A binder for this site on the AbiEi antitoxin C-terminal domain-containing protein from Demequina sp. PMTSA13 faces a mixed chemical problem. The helical surface sets a tryptophan and several alanines beside charged and polar side chains. Covering nonpolar surface is generally favorable, but any charge stripped of water along the way needs a partner.

Target sequence: MLLVHSTEIGAASYGRALREGTLVPLTRSIATPLDIPLSPGLRALALADQVPDAAVVTGLTGLWIMGAAALPLDIDVLRRTGSPHVARSSTAIERVRIHAGNPGILPPRRVGTLLVASAPRCVADALRWSSLGTAITASWNALCAALVDDRTVRAELEHTPRDRTRRRADNAWAAVEEAFGQRAGHDSLLRAA

Starting minibinder, 89 residues: MKRFEFEILEDDFKDFLIKILRKILGLSESDAEKIYERISGVSEDDDKFLSFRIGGKEIFILVVRAENKVFIIISDDDNIYVIRIRYRK

The predicted pose of the binder on its target:
Amino acid sequence: MLLVHSTEIGAASYGRALREGTLVPLTRSIATPLDIPLSPGLRALALADQVPDAAVVTGLTGLWIMGAAALPLDIDVLRRTGSPHVARSSTAIERVRIHAGNPGILPPRRVGTLLVASAPRCVADALRWSSLGTAITASWNALCAALVDDRTVRAELEHTPRDRTRRRADNAWAAVEEAFGQRAGHDSLLRAA
Amino acid sequence: MKRFEFEILEDDFKDFLIKILRKILGLSESDAEKIYERISGVSEDDDKFLSFRIGGKEIFILVVRAENKVFIIISDDDNIYVIRIRYRK
């Protein structure tokens, strides 16, 4: 009732419902009736079958759950070291990328049945692993929505390994945060060199 | 990865932006002028994200308008260019 999967009603009926606007897409294969409010819980429910047990959703995927990003092509998750791998079916439309890594400084939160990394950790991982322009856009949206701030994102970035992806993310975050601080005279007192 | 920063006056912006796009990002003059026109068409009330695919590479531009300046971030996969434009009013 809350979710309609394309395989449940067939591709033709699903496509018609999307074109007519009676279904609103959440993922490429799952939609919700128009009268159901979008929410983090609903987005998490749409991904539940795609996310491995004990994995923590992060990156652009976590930001999408929170409403700060569009649905990414890949579903990014953190897997604890030593957890069994569960390969996703090659017939799944959404691709899952499984990253080994620590859970971050801020604890993950449960959204429906999923564990989702903190918004600052999701920003850090998006800037490290996703296309830079898409990650910058999502970081900007997260700042505008007050999901993150400079201190918490920097702390999460400093907790990640020192490598090329960390350097890329550090540079991108500095640019985005500076641009945000310039917006409408926002917070000049917090702009230390 | 490197971060490059520039501060310029509004009157110099068009020539400077076209120079950056042509010399550093390798765009044709025609493509650079089209990008300038799209940036110039951004409303003062809106933030604008633009993307372009050139030679298999994605170039992303974020235009952020503040009350007394415009802030532009241009990124490719390797570098970030920050351009600050001051307006006289």
């Amino acid at each position: 009732m809350l979710l309609v999967h394309s395989t449940e009603i067939g591709a033709a009926s699903y496509g018609r419902a999307l074109r007519e606007g009676t279904l609103v897409p959440l993922t490429r294969s799952i939609a919700t009736p128009l009268d159901i409010p979008l929410s983090p819980g609903l987005r998490a429910l749409a991904l539940a079958d795609q996310v491995p047990d004990a994995a923590v959703v992060t990156g652009l995927t976590g930001l999408w759950i929170m409403g700060a990003a569009a649905l990414p092509l890949d579903i990014d998750v953190l897997r604890r070291t030593g957890s069994p791998h569960v390969a996703r079916s090659s017939t799944a439309i959404e691709r899952v990328r499984i990253h080994a890594g620590n859970p971050g400084i801020l604890p993950p939160r449960r959204v429906g049945t999923l564990l989702v990394a903190s918004a600052p950790r999701c920003v850090a991982d998006a800037l490290r692993w996703s296309s830079l322009g898409t990650a910058i856009t999502a970081s900007w949206n997260a700042l505008c929505a007050a999901l993150v701030d400079d201190r918490t994102v920097r702390a999460e970035l400093e907790h990640t390994p020192r490598d090329r992806t960390r350097r890329r993310a550090d540079n991108a975050w500095a640019a985005v945060e500076e641009a945000f601080g310039q917006r409408a005279g926002h917070d000049s007192l917090l702009r230390a060199a | 990865m490197k971060r490059f920063e520039f501060e310029i006056l509004e009157d110099d912006f068009k020539d400077f932006l076209i120079k950056i796009l042509r010399k550093i990002l390798g765009l044709s003059e025609s493509d650079a002028e089209k990008i300038y026109e799209r940036i110039s068409g951004v409303s003062e009330d809106d933030d604008k994200f633009l993307s372009f695919r050139i030679g298999g590479k994605e170039i992303f531009i974020l235009v952020v308008r503040a009350e007394n300046k415009v802030f532009i971030i241009i990124s490719d996969d390797d570098n970030i260019y920050v351009i600050r434009i001051r307006y006289r009013k």

All structures and outcomes here come from computed predictions, not from measurements of affinity. Each mutant is made from and compared with the current lead, initially the starting design. Residues cited with numbers above 100 are the target's, and the rest are the binder's.

## Mutant 1: D78E

D78E lengthens an acidic binder loop residue that has no lasting contact with the target. The predicted grip stays about as it was. E78 finds no regular partner either, which probably explains why the extra methylene matters so little. The change is not kept.

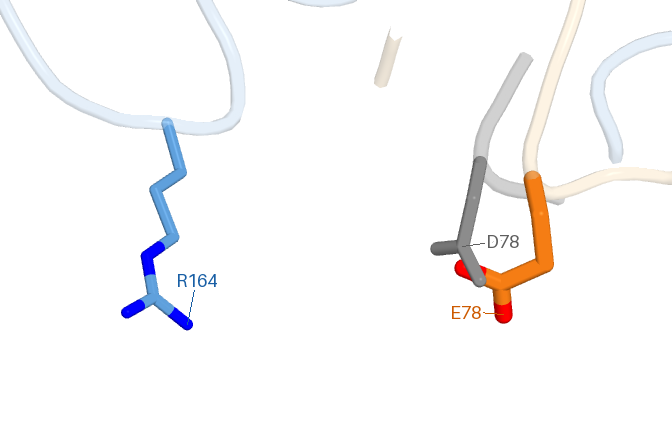
D78E near target R164, with the old side chain gray, the new one orange and the target's residues blue. In every panel, a dashed line is a polar contact in that particular model; the text goes by what most predictions agree on, which may be fewer bonds.

## Mutant 2: R3Y/E67V/D77L

On the binder's first strand, R3 lies against target A174 and A175 and forms a salt bridge with E178. In the loops, E67 has no regular partner and D77 grazes R168. With R3Y/E67V/D77L, predicted binding is preserved, and the lead stands. Y3 only brushes E178, V67 rests on L189, and L77 skims L132 and R168. New nonpolar contact may offset the lost salt bridge, as may the end of a close approach between binder E5 and the similarly charged E178.

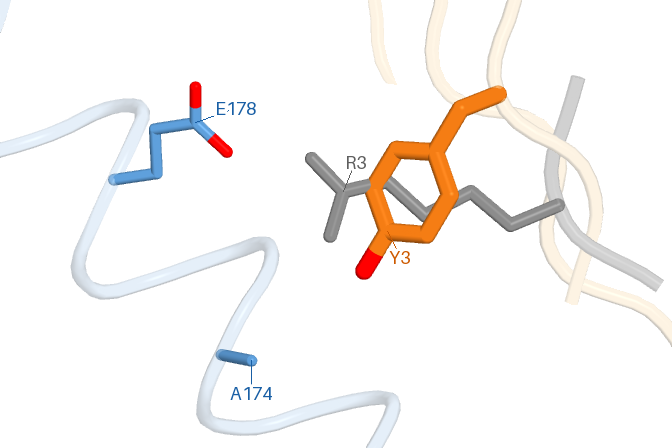
R3Y beside target A174 and E178, with the old binder laid onto the new pose.

## Mutant 3: D47T/F60R

Binder loop residue D47 lies against target W140, hydrogen-bonds to it and pairs with R183, while F60 on strand 3 covers G133. If D47T/F60R is tested, it should come out behind the current lead, so it is dropped. The mutant cannot be placed reliably on the target, leaving its contacts unknown. Removing a salt bridge or putting a charge where a ring sat could each be responsible.

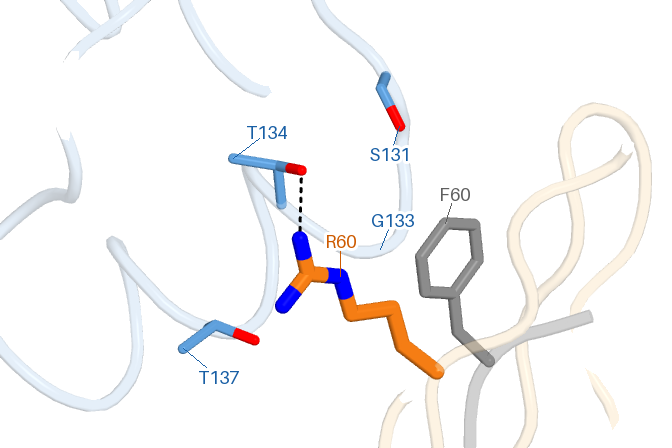
F60R with target S131, G133, T134 and T137.

## Mutant 4: K2Y/A66R

The binder is altered by K2Y/A66R. K2 on strand 1 grazes target N171, and A66 on strand 3 only just reaches Q182, R183 and A184. The modelled grip tightens, and this mutant becomes the current lead. R66 hydrogen-bonds to the backbone of Q182 and lies along R183, whereas Y2 makes no lasting contact. The reach of arginine is the likelier explanation, though neither change is tried alone.

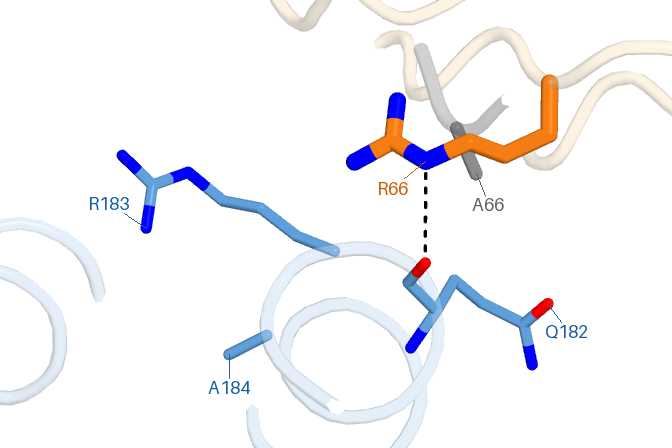
A66R with target Q182, R183 and A184.

## Mutant 5: V64F/V82A

V64F/V82A enlarges one binder valine and trims another. V64 on strand 3 lightly touches target W140, A179 and Q182, and V82 on strand 5 brushes A175. Predicted binding is greatly diminished, and both changes are discarded. No dependable pose emerges. The ring may be too large for the gap, but the loss of bulk at position 82 could also contribute.

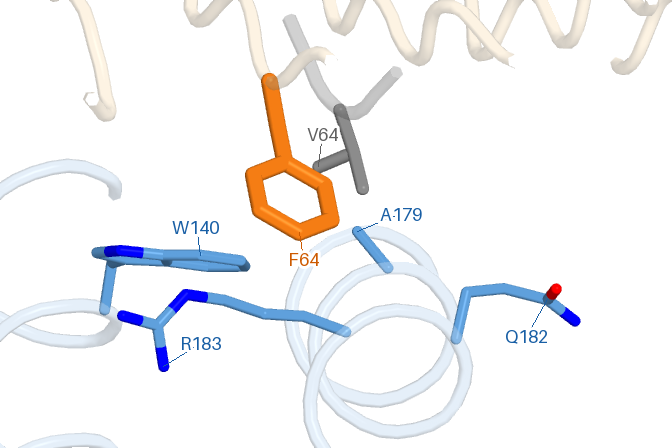
V64F with target W140, A179, Q182 and R183.

## Mutant 6: F49V

F49 on binder strand 2 rests against target T137. If F49V is tested, it should come out far ahead of the current lead, which it therefore replaces. V49 touches W140 as well as T137, and binder D76 and D77 gain backbone-to-backbone hydrogen bonds with target G133 and L132, respectively. A smaller residue making more contact suggests that the ring holds the two surfaces apart and valine lets them settle together.

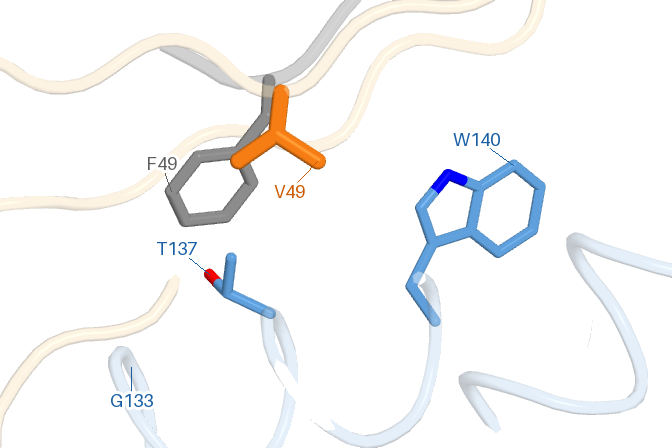
F49V with target G133, T137 and W140.

## Mutant 7: D47V

D47V removes the charge from the binder loop residue that lies on target W140 and forms a salt bridge with R183. The predicted grip loosens sharply, so aspartate stays. V47 still touches both residues but cannot pair with the arginine's charge. Binder V49 also loses W140, and the hydrogen bonds from K69 to target Q182 and from D76 to G133 disappear. The salt bridge may help seat the wider interface.

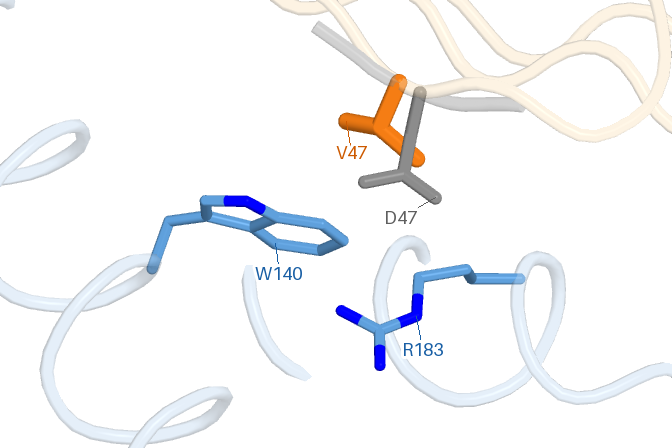
D47V with target W140 and R183.

## Mutant 8: I24E/K69R

I24 on the binder's first helix has no regular target contact, while K69 on strand 4 hydrogen-bonds to target Q182. In I24E/K69R, computed binding is essentially preserved, and the lead is unchanged. R69 keeps that bond and adds one to the Q182 backbone. Binder M1 and R3 gain contacts, but D76 and D77 lose their hydrogen bonds to the target, so gains and losses may cancel.

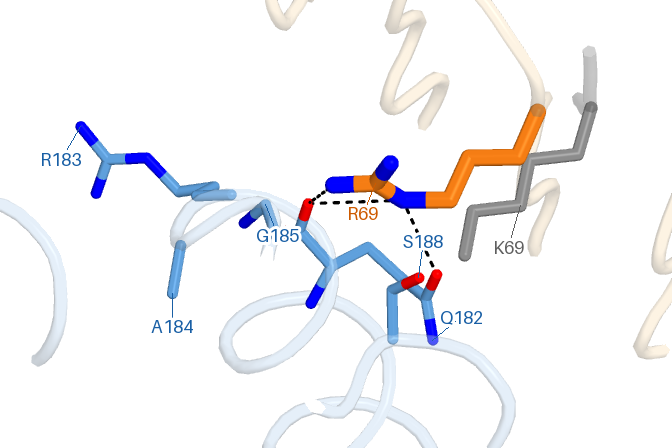
K69R with target Q182, R183, A184, G185 and S188.

## Mutant 9: L62G/F71Y/R84L

Across binder strands 3 to 5, L62 meets target W140, F71 covers E178, A179 and Q182, and R84 pairs with E178. Put to the test, L62G/F71Y/R84L should fall far behind the current lead, and it is set aside. Y71 keeps the ring's contacts and adds a hydrogen bond to E178, but G62 and L84 lose touch with the target, and the D76 and D77 hydrogen bonds go. Uncovering W140, breaking the salt bridge and weakening a strand with glycine are all plausible costs.

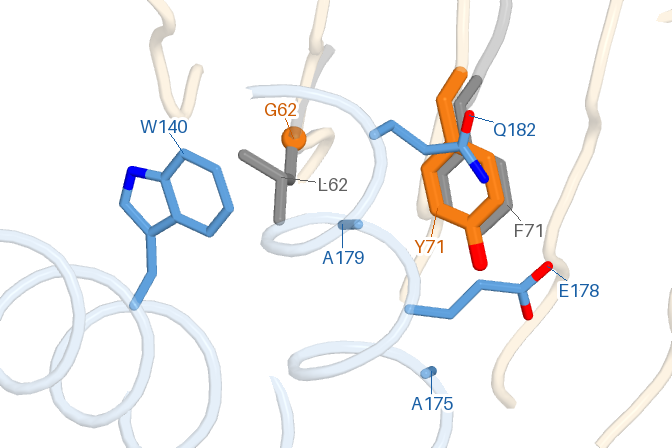
F71Y and L62G with target W140, A175, E178, A179 and Q182.

## Mutant 10: L62M

L62M swaps the binder's branched leucine against target W140 for a longer, unbranched side chain. The modelled grip is much looser, and leucine is retained. M62 still meets W140, but binder V49 no longer does, and K69 and D76 lose their hydrogen bonds to the target. Nonpolar character alone seems insufficient here: the shape of leucine may let its neighbors sit closely.

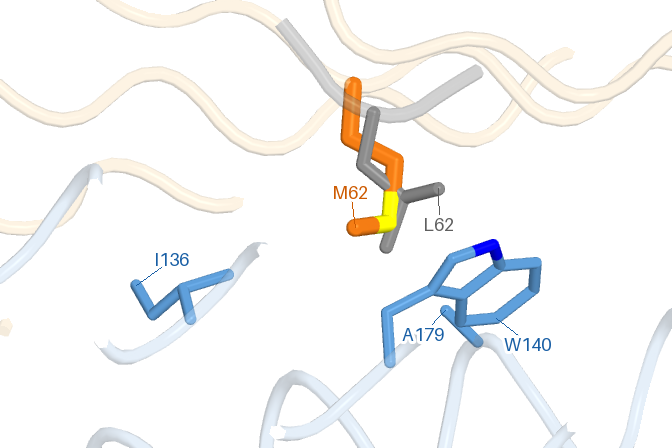
L62M with target I136, W140 and A179.

## Mutant 11: D76S

Binder loop residue D76 hydrogen-bonds through its backbone to that of target G133. With D76S, binding is expected to be preserved, and the change is not adopted. S76 has no persistent contact and D77 loses its bonds to target S131 and L132, while binder D78 gains a salt bridge with R168. This loop appears able to trade one set of interactions for another.

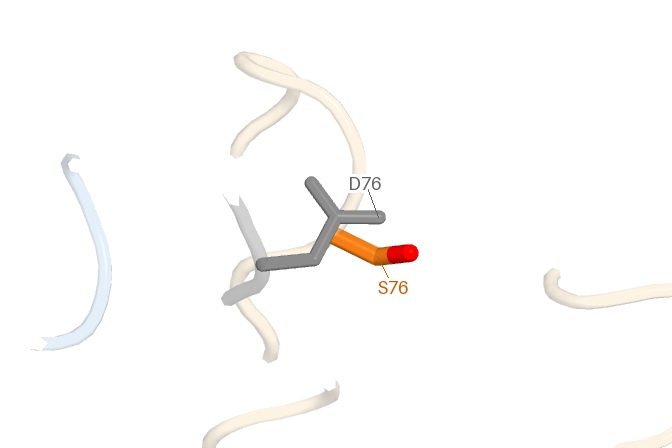
D76S, with no target residue near enough to be drawn.

## Mutant 12: V49Y

V49Y returns a ring to binder strand 2, where valine touches target T137 and W140. If tested, it should trail the current lead by a wide margin, so valine remains. Y49 lies on W140 and hydrogen-bonds to N141, but binder V64, R66 and K69 lose contacts with W140, R183 and Q182, respectively. As with phenylalanine, aromatic bulk probably disturbs the overall fit, at a cost the new hydrogen bond does not repay.

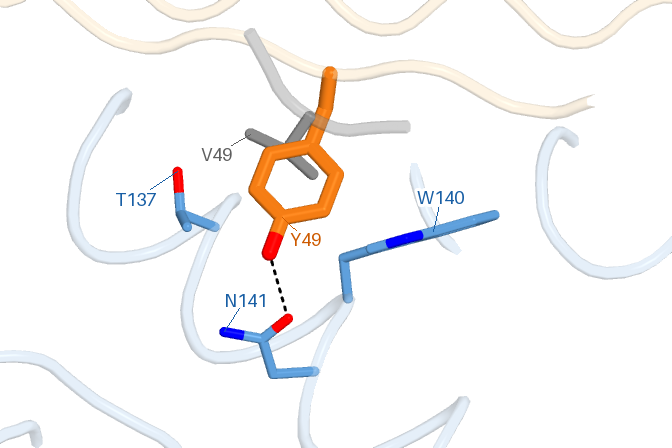
V49Y with target T137, W140 and N141.

## Mutant 13: F60N

The binder is altered by F60N, which replaces the strand 3 ring over target G133 with a small amide. Its predicted grip is thereby loosened, and the change is dropped. N60 still touches G133, so the contacts alone do not explain the result. Glycine leaves the backbone exposed, and a broad nonpolar ring may cover it better.

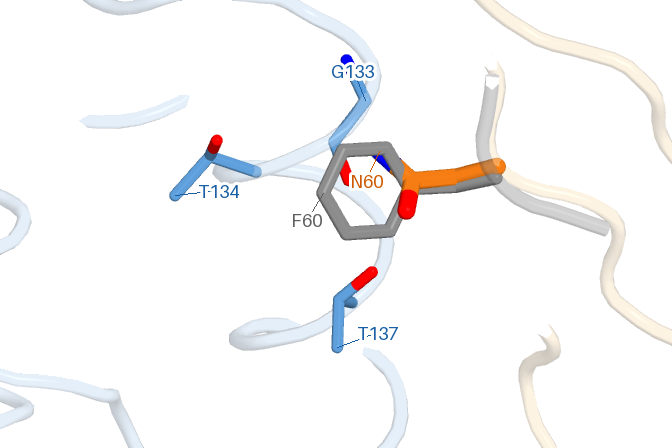
F60N with target G133, T134 and T137.

## Mutant 14: V64D

In the current lead, V64 on strand 3 nestles among target W140, A179, Q182 and R183. With V64D, predicted binding is severely diminished, and the lead stands. D64 holds no lasting contact and the binder shifts, losing contacts made by V49, F60 and R66, while its S51 and E58 reach target T137 and G133. The cost of burying a carboxylate probably drives the move, even with R183 nearby.

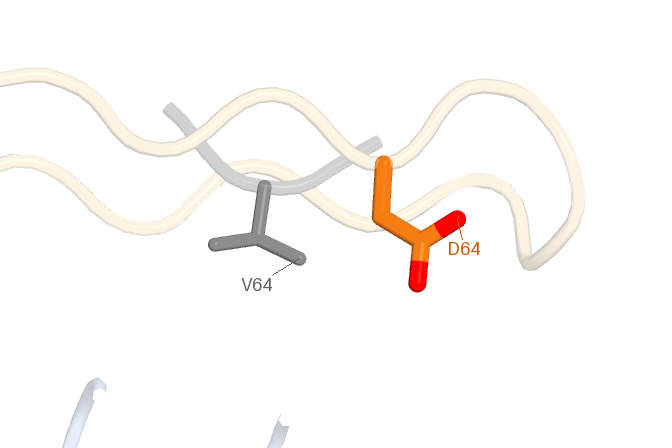
V64D with the old binder laid onto the new pose and no target residue close enough to be drawn.

## Mutant 15: L62F

L62F puts an aromatic ring in place of the binder leucine that meets target W140. In a test, it should finish well behind the current lead, and it is not carried forward. F62 touches W140 and A179, and binder D47 gains a hydrogen bond to W140. However, V49 loses that tryptophan, and D76 and D77 lose hydrogen bonds to G133 and S131. The ring likely gains its contacts at the expense of the surrounding fit.

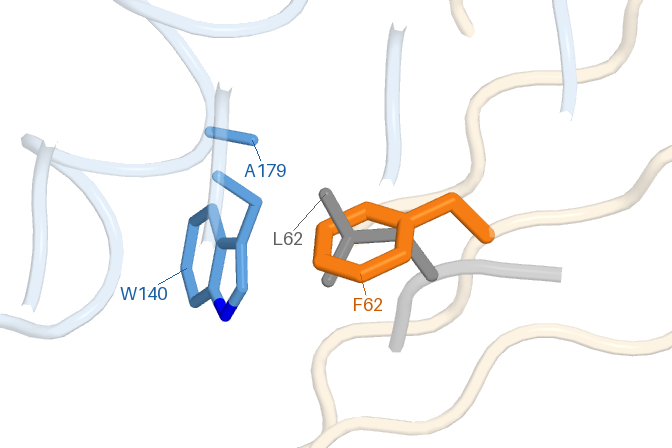
L62F with target W140 and A179.

## Mutant 16: V64T

V64T exchanges a methyl for a hydroxyl on the binder valine that sits among target W140, A179, Q182 and R183. The computed grip loosens, though less than with aspartate, and valine is kept. T64 only skims W140, A179 and Q182, and binder K69 loses its bond to Q182. Since threonine nearly matches valine in shape, polarity is the likely cost.

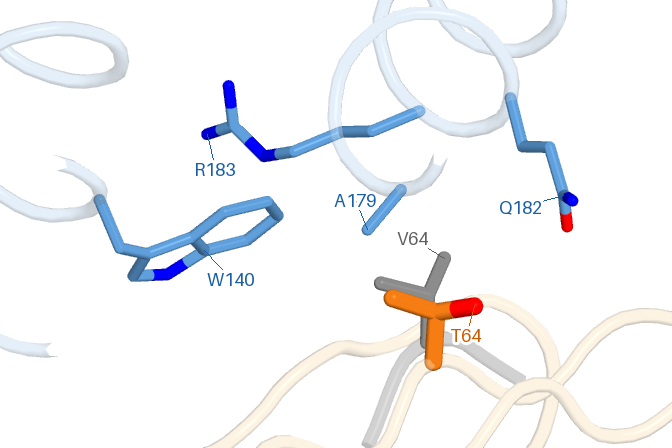
V64T with target W140, A179, Q182 and R183.

## Mutant 17: E7S/I73V/S75A

E7 on binder strand 1 has no regular target partner. On strand 4, I73 rests on target A175, and S75 grazes L132, G133 and I136. With E7S/I73V/S75A, predicted binding is enhanced, giving a new lead. S7 stays out of contact, V73 keeps A175, and A75 settles on L132. Binder L62 and I80 gain A179 and N171, respectively, although the D76 and D77 hydrogen bonds vanish. A lower, less polar strand surface may fit more closely, but no single change can be credited.

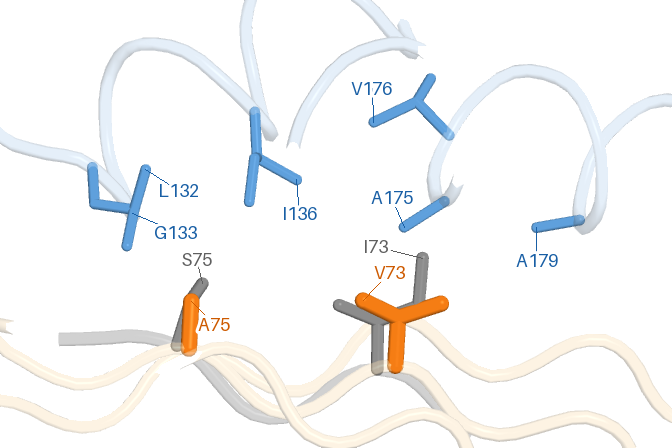
I73V and S75A with target L132, G133, I136, A175, V176 and A179.

## Mutant 18: D47V

D47V is now made in the new lead, whose loop aspartate touches target W140 and R183 and forms a salt bridge with the latter. If tested, it should come out far behind the current lead, and it is rejected. V47 touches both residues without the charge pairing. Binder V64 loses W140, although R66 gains a bond to the Q182 backbone. A large predicted loss in both backgrounds points to the value of the carboxylate.

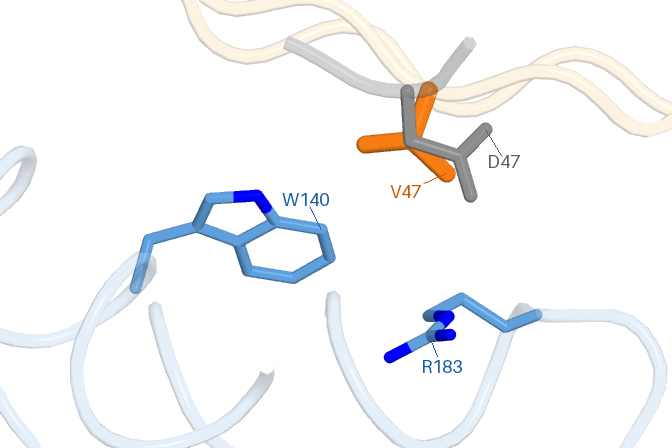
D47V beside target W140 and R183.

## What the target asks of a binder

The best design is mutant 17, which carries K2Y/E7S/F49V/A66R/I73V/S75A relative to the start. It is predicted to bind far better than the starting design, with a confidently modelled interface.

Final sequence: MYRFEFSILEDDFKDFLIKILRKILGLSESDAEKIYERISGVSEDDDKVLSFRIGGKEIFILVVRRENKVFIVIADDDNIYVIRIRYRK

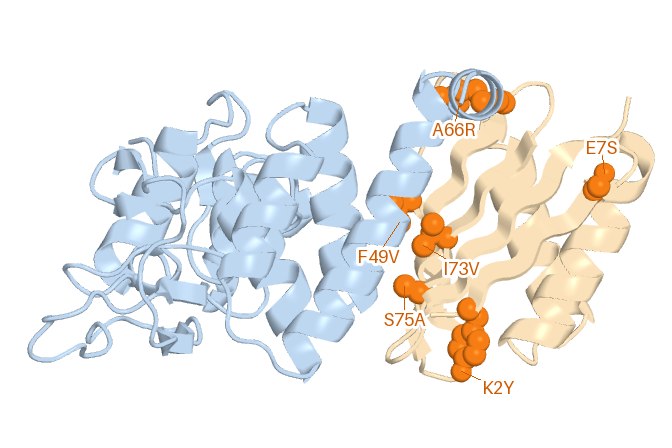
The final complex, with the target pale blue, the binder pale orange and side chains that differ from the start as orange spheres.

The predictions favor a sheet that presents compact, branched, nonpolar side chains to target W140: valine at binder position 49, leucine at 62 and valine at 64. They disfavor rings at 49, methionine or phenylalanine at 62, and polar or acidic residues at 64. Around this cluster, they favor aspartate at 47 to pair with target R183, and phenylalanine over asparagine at 60 to cover G133.

Small nonpolar residues at binder positions 73 and 75 appear to suit target A175 and L132, and arginine at 66 reaches R183, though all arrive alongside other changes. F71 against target E178, A179 and Q182, and R84 paired with E178 and D187, also belong to the modelled interface, but neither is varied alone. The loop at 76 to 78 is more forgiving, and its hydrogen bonds can be lost without a net predicted penalty. Above all, the predictions favor keeping the charge at 47 and avoiding extra bulk or polarity in the nonpolar cluster on W140, even when it offers a new contact.